# Fitting a Minibinder to a Patch of Strands and Loops

The surface this binder covers is a patch of short strands and loops, where a tryptophan, a cysteine and glycines lie among charged side chains. It belongs to a putative low-complexity protein from Chamaesiphon minutus, and the sequence shown may be one domain of that protein.

Target: MGLAQSNLDGANLSGVDLSGANLSENSLCETNLTNAKLIDAFFDGCTRMLGCNLTEADFTGVNLDGVWMERNIYYNTIMPNSTIKTGKD

Starting minibinder, 89 residues: MTEVEKNFILFDEAIDNGDLNKAEKILFEIVRLIYRDFGGDAEKLYAVNKKVFRTIKKYKAGELTKEQTIKRLNKHKNELIELYKEAIQ

All structures and outcomes here are computed rather than measured, so real binding may differ.

The binder faces the target with helix 2 (including positions 28 to 36) and helix 3 (including positions 42 to 57). Each step mutates the reference, the best design so far. Target residues are always labelled as such, and all others are the binder's.

## Step 1

Problem: Is this binder improved by L45->Q/Y46->M/F53->I?

Solution: It appears not; predicted binding worsens greatly. In the reference, L45 and Y46 rest against target W68, Y46 hydrogen-bonds to the backbone of target E25 and C46, and F53 covers target E25, D44 and C46. The variant cannot be placed reliably. Losing two rings and making position 45 polar may remove too much packing. The starting design remains the reference.

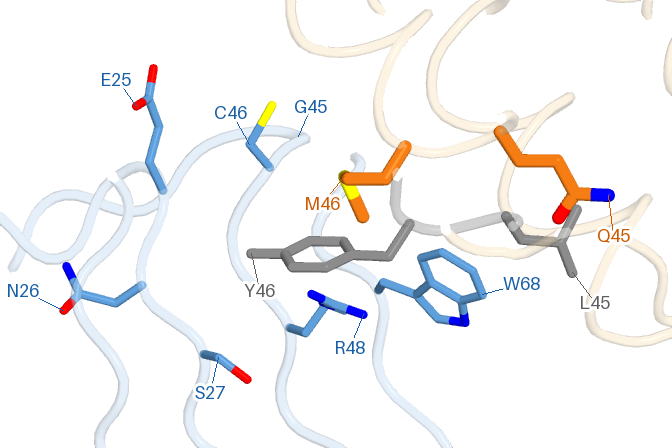
Y46->M and L45->Q near target C46, R48 and W68, with old side chains gray, new ones orange and target residues blue. Dashes in these pictures mark polar contacts in a single prediction; some don't hold up in repeat predictions, and the text doesn't count them.

## Step 2

Problem: Is E43->Y/K50->Q/F53->Q likely to be harmful to binding?

Solution: Yes, it is predicted to be very harmful. E43 forms a salt bridge with target R48, while K50 and F53 lie against target C46. Tyrosine cannot supply the negative charge, and glutamine lacks a ring's broad face, which may be why no dependable binding mode emerges.

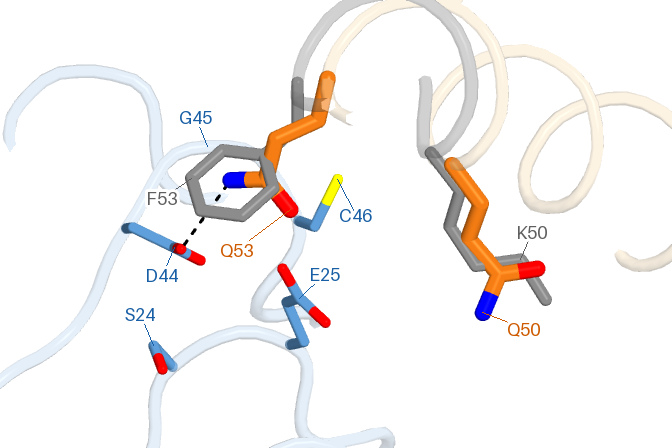
F53->Q and K50->Q near target E25, D44 and C46.

## Step 3

Problem: Does R36->H/Y46->L/N49->L impair binding to the target?

Solution: Yes, modelled binding is severely impaired. R36 touches target E70, and Y46 and N49 hydrogen-bond to the target's loop backbone, N49 at target G45. Leucine side chains cannot make such bonds, a plausible cause, although the variant's placement is too uncertain to inspect.

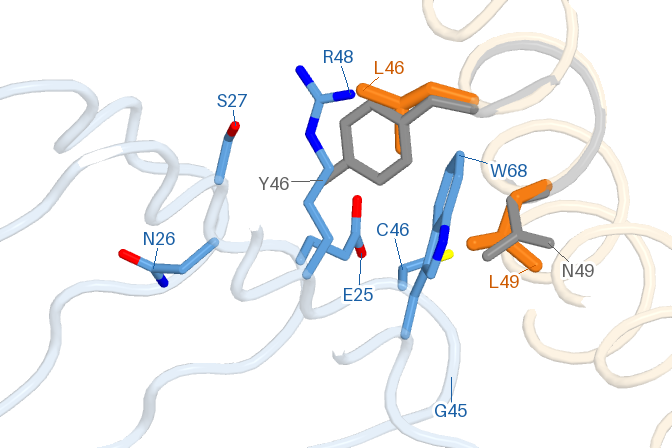
Y46->L and N49->L, overlaid on the reference pose, near target G45, C46 and W68.

## Step 4

Problem: N49->H/R54->H: good idea or bad idea for binding?

Solution: Good idea; predicted affinity rises sharply. On helix 3, H49 keeps the hydrogen bond to the backbone of target G45 and adds packing against target G45 and W68. H54 trades a salt bridge with target E25 for contact with target C46. Elsewhere, R32 gains a salt bridge to target E70 as R36 eases away, F28 reaches target G66, and F53 exchanges target E25 for target G45.

Histidine offers a hydrogen-bonding group within a flat ring, which seems to suit exposed backbone beside a tryptophan, though neither mutation is tested alone. This design becomes the reference.

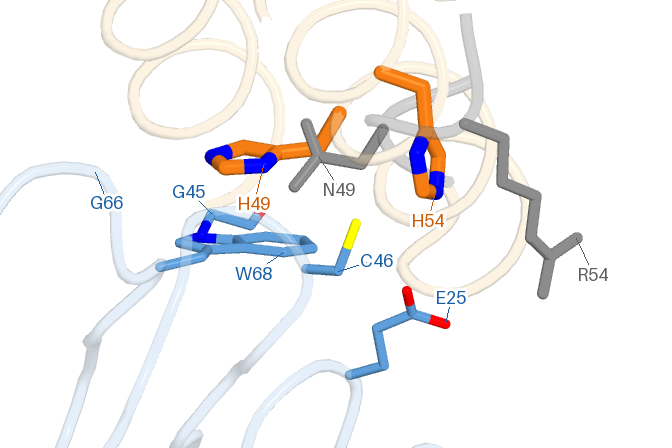
N49->H and R54->H near target E25, G45, C46 and W68.

## Step 5

Problem: Is this binder improved by Y46->W/F53->G?

Solution: It appears not; computed binding worsens. W46 extends its packing to target T47 but loses tyrosine's hydrogen bond to the backbone of target C46. G53 gives up nearly all contact with target D44, G45 and C46. H54 and K57 pick up polar bonds to target E25, apparently too little compensation. The reference stays.

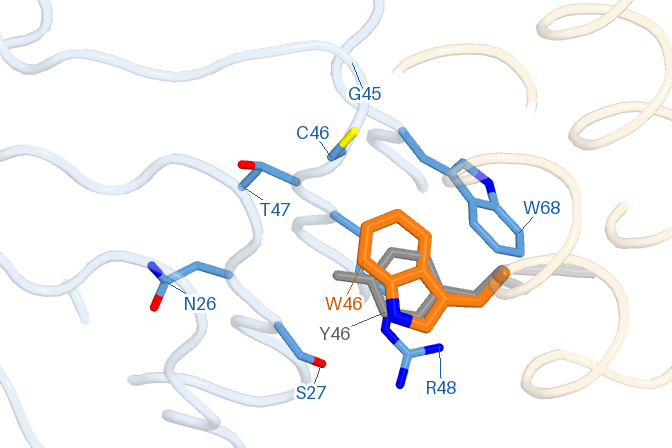
Y46->W near target C46, T47, R48 and W68.

## Step 6

Problem: Is R32->N/F53->L likely to harm binding?

Solution: Yes, the expected harm is large. R32 lies along target W68 and pairs with target E70, roles for which the short, neutral asparagine seems ill suited. Leucine also replaces the flat ring over target D44, G45 and C46. The prediction settles on no trustworthy complex.

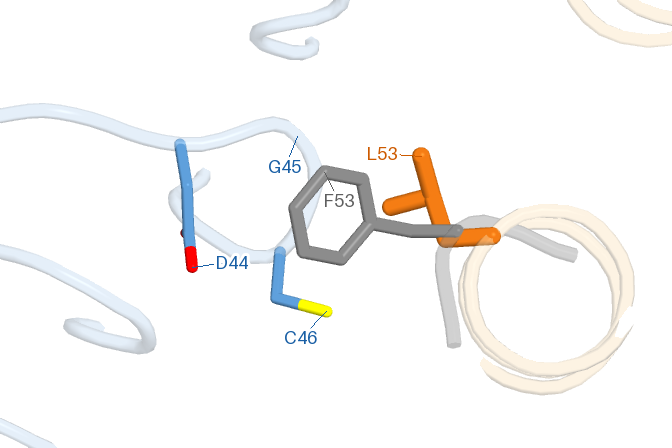
F53->L near target D44, G45 and C46.

## Step 7

Problem: Does R36->Q/E43->R/F53->N impair binding?

Solution: Yes, predicted binding falls steeply, and the binder's position becomes uncertain. R36 only grazes target E70, so the other mutations are likelier causes. R43 puts a positive charge where glutamate pairs with the positive target R48, and N53 removes the ring covering the target loop.

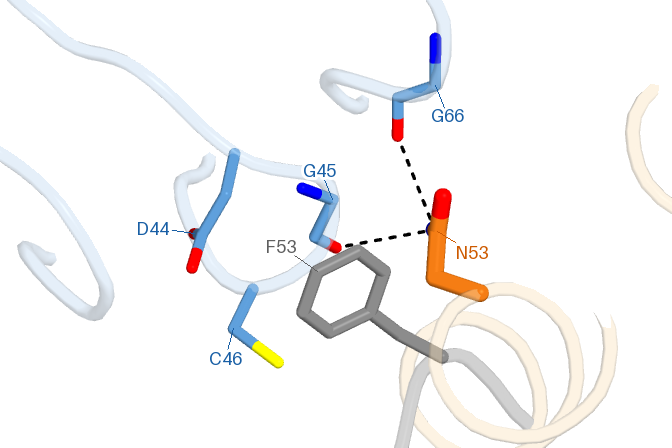
F53->N near target D44, G45 and C46.

## Step 8

Problem: R36->H/L45->W/F53->Y: good idea or bad idea for binding?

Solution: Bad idea; modelled binding drops a long way. H36 gains a hydrogen bond and packing with target E70, W45 still meets target W68, and Y53 keeps phenylalanine's partners. Y35 and A42 also gain contacts, while H49 loses its packing against target G45. The contacts do not readily explain so large a drop.

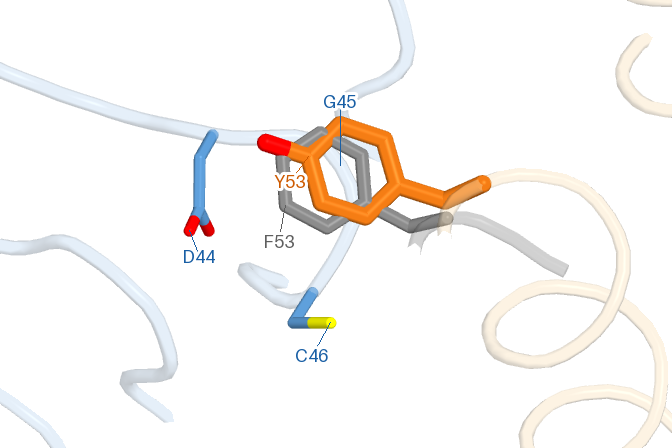
F53->Y near target D44, G45 and C46.

## Step 9

Problem: Is this binder improved by V31->A/R36->S/Y46->F?

Solution: It appears not; predicted binding weakens. A31 scarcely reaches target W68, which valine packs against, and position 36 remains marginal. F46 keeps the ring contacts and adds target T47, but has no hydroxyl to bond with the backbone of target C46. H49 also loses its hydrogen bond and packing with target G45, suggesting a looser grip on that loop.

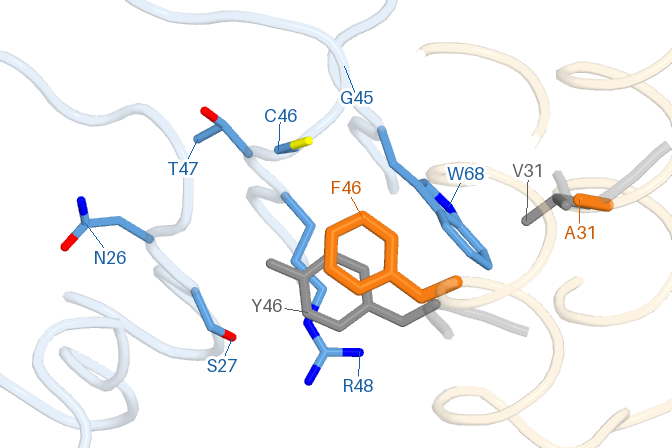
Y46->F and V31->A near target C46, T47, R48 and W68.

## Step 10

Problem: Is R32->V/E43->L likely to be harmful to binding?

Solution: Yes, it is computed to be very harmful. Nonpolar side chains replace the salt-bridge partners of target E70 and R48, and no convincing arrangement results. Those charge pairs may help orient the helices around target W68.

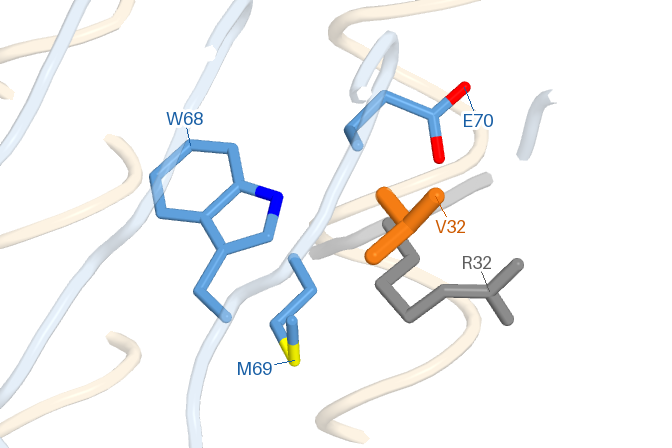
R32->V near target W68, M69 and E70.

## Step 11

Problem: Does V31->S/R36->K impair binding to the target?

Solution: Yes, predicted binding is badly impaired. K36 sits closer against target E70 than arginine does, but S31 loses valine's contact with target W68, and H49 stops packing against target G45. Together with step 9, this suggests that position 31 needs enough nonpolar bulk to reach the tryptophan.

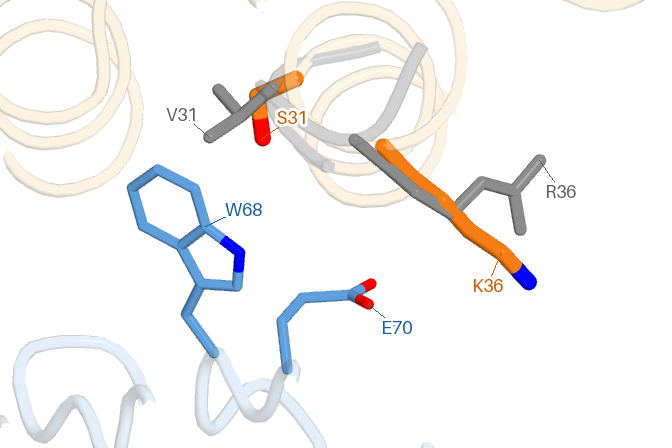
R36->K and V31->S near target W68 and E70.

## Step 12

Problem: F28->L/F53->Y: good idea or bad idea for binding?

Solution: Bad idea; expected affinity drops. F28 lies against target G66, which leucine only brushes, while Y53 retains the contacts with target D44, G45 and C46. Glycine leaves backbone open for a flat ring to cover, so losing F28 may matter, but a cost from the new hydroxyl cannot be excluded.

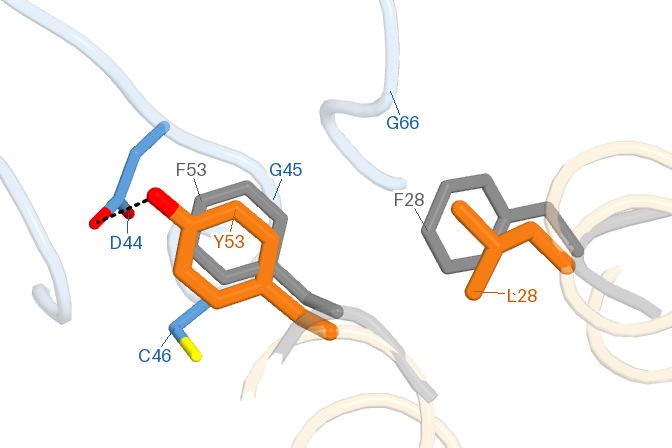
F53->Y and F28->L near target D44, G45, C46 and G66.

## Step 13

Problem: Is this binder improved by R32->K/K50->V?

Solution: It appears not; computed binding is much worse. V50 still touches target C46 and K32 still touches target W68, but the salt bridge to target E70 disappears. Positive charge alone may not replace arginine's reach and forked tip, though valine, which is less comfortable in helices, could contribute.

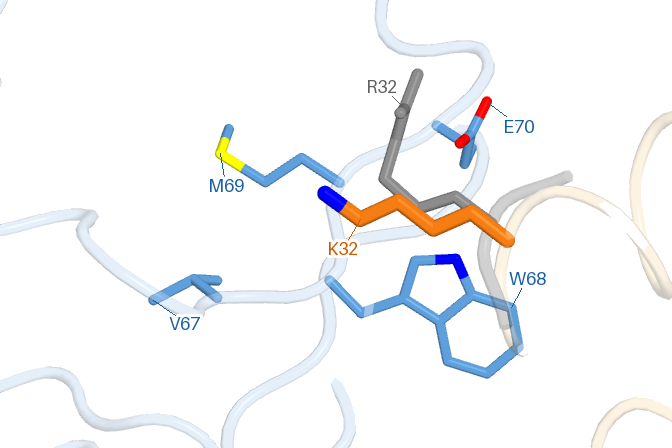
R32->K near target W68 and E70.

## Step 14

Problem: Is R32->Q/F53->M likely to harm binding?

Solution: Yes, the predicted loss is large, and the binder finds no reliable seat. Glutamine cannot form arginine's salt bridge with target E70, and flexible methionine replaces a rigid ring on the target loop. As in step 6, the two effects cannot be separated.

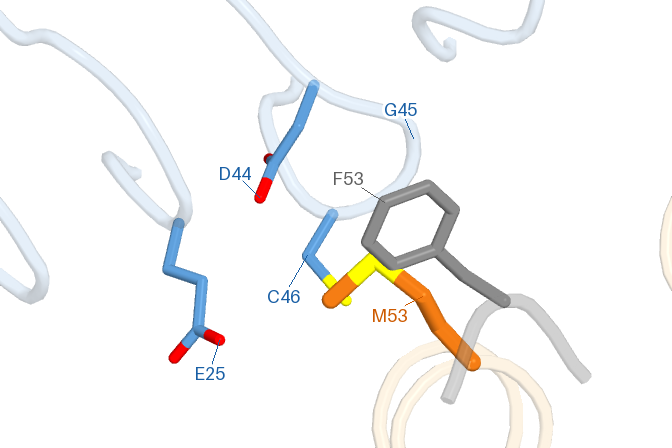
F53->M near target E25, D44, G45 and C46.

## Step 15

Problem: Does Y46->W/F53->V impair binding?

Solution: Yes, modelled binding suffers greatly. W46 again exchanges a backbone hydrogen bond for contact with target T47. V53 keeps target G45 and C46 but loses target D44, and H49 no longer packs against target G45. Step 5 differs only in having glycine at 53 and loses less, so a branched side chain here may hinder the fit more than it helps.

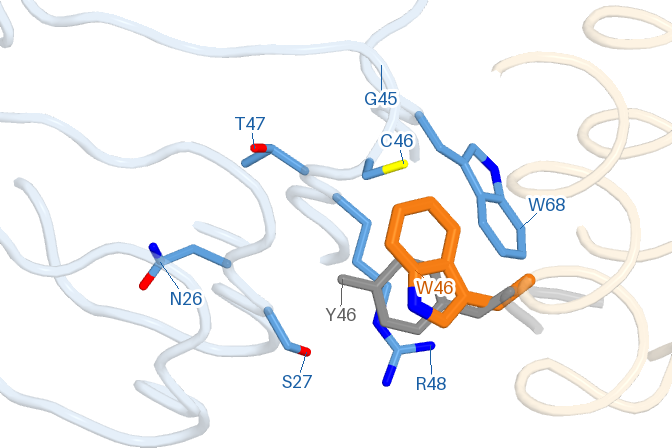
Y46->W near target G45, C46, T47, R48 and W68.

## Step 16

Problem: E43->Y/L45->F/F53->L: good idea or bad idea for binding?

Solution: Bad idea; predicted binding drops heavily. The mutations remove the charge facing target R48, enlarge a side chain already against target W68, and take the ring off the target loop. Any of these could contribute, and the modelled complex is too uncertain to say which.

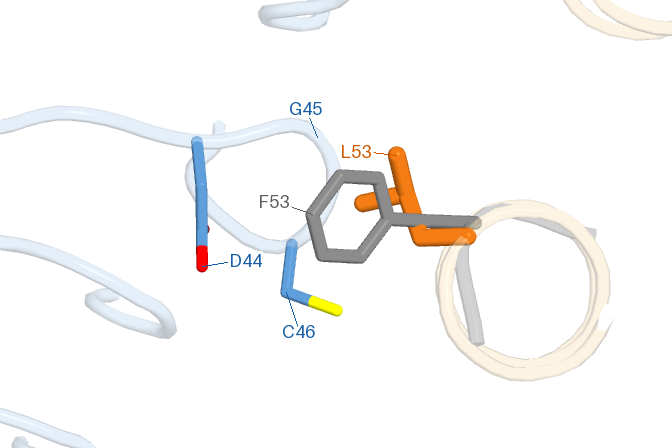
F53->L, overlaid on the reference pose, near target D44, G45 and C46.

## Step 17

Problem: Is this binder improved by R36->Y/Y46->K?

Solution: It appears not; expected binding is far weaker, with no well-defined complex. R36 makes little contact, whereas Y46 nestles among target C46, R48 and W68. Lysine removes that ring and would bring a positive charge near target R48, probably a poor exchange.

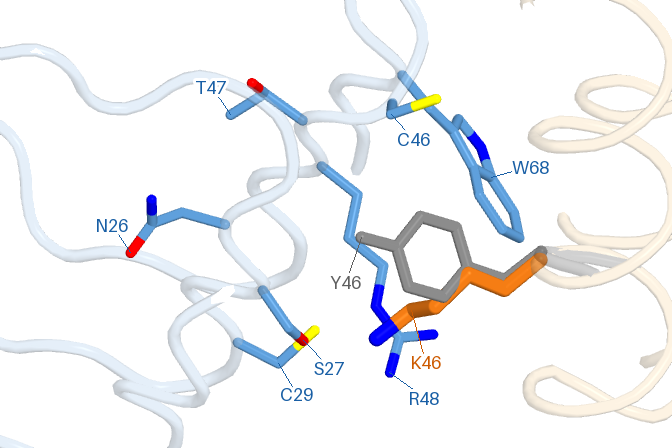
Y46->K, overlaid on the reference pose, near target C46, R48 and W68.

## Step 18

Problem: Is R32->Y/E43->D likely to be harmful to binding?

Solution: Yes, it is predicted to be very harmful. Y32 keeps contact with target W68 but loses the salt bridge to target E70, which R36 takes over. D43 still pairs with target R48, and the backbone of A42 gains a hydrogen bond to that arginine. With so much preserved, the contacts leave the loss unexplained. The reference is still the design from step 4.

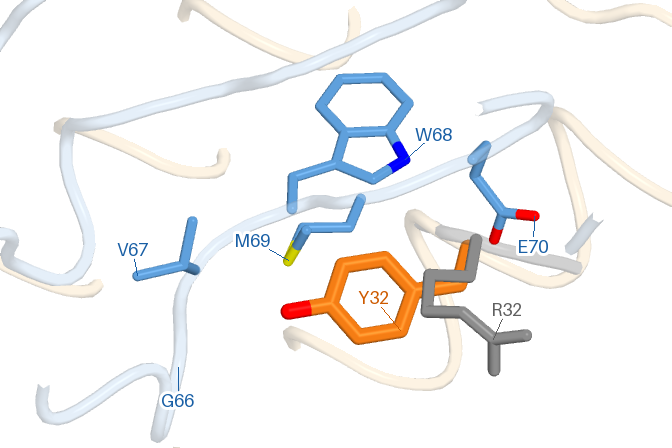
R32->Y near target G66, W68 and E70.

## Step 19

Problem: Does A42->E/Y46->W/F53->G impair binding to the target?

Solution: No, it improves predicted binding. A42 hardly reaches the target, but E42 forms a salt bridge with target R48 and lies against target L50 and W68. W46 again adds target T47 at the cost of a hydrogen bond, and G53 largely leaves the target loop. F28 gains contact with target G45, R36 with target E70, and H54 hydrogen-bonds to target E25, while K50 parts from target C46.

Step 5 makes the same changes without A42->E and falls below the same reference, so the glutamate makes the difference in this setting. Its charge and length seem to suit an arginine bordered by nonpolar side chains. All three mutations are carried forward.

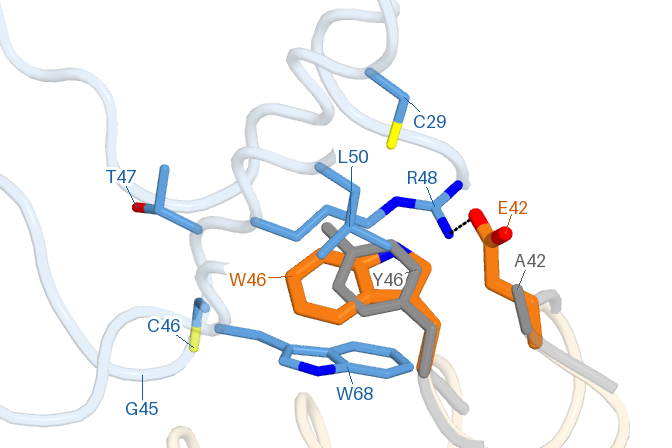
Y46->W and A42->E near target T47, R48, L50 and W68.

## The resulting design

The best design comes from step 19. It carries A42->E/Y46->W/N49->H/F53->G/R54->H and is predicted to bind far better than the start, with a confidently modelled interface.

Final sequence: MTEVEKNFILFDEAIDNGDLNKAEKILFEIVRLIYRDFGGDEEKLWAVHKKVGHTIKKYKAGELTKEQTIKRLNKHKNELIELYKEAIQ

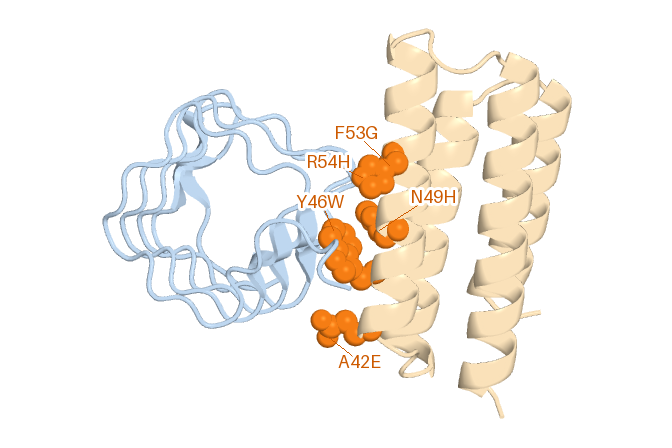
The whole final complex, with the target pale blue, the binder pale orange and side chains that differ from the start as orange spheres.

## What this target wants from a binder

The predictions favor a snug enclosure of target W68 by V31, Y35, E42, L45, W46 and H49, with acidic side chains beside it for target R48. Glutamate at 42 has the most direct support, and the other preferences are inferred from combined mutations. Position 43 appears to want glutamate too, and position 46 an aromatic ring, either tyrosine or, alongside E42 and G53, tryptophan.

Along the target's loops, the predictions favor flat rings and polar partners: F28 over target G45 and G66, H49 bonded to the backbone of target G45, H54 at target E25 and C46, and K57 at target S24, E25 and D44. Position 53 does well as phenylalanine, yet can be glycine when E42 and W46 are present.

They disfavor designs that shrink V31, replace E43 or L45, put a nonaromatic residue at 46, or loosen H49 from target G45. Every design that replaces R32 also fares far worse, so arginine is the safer choice there, even though it is not among the final design's main contacts.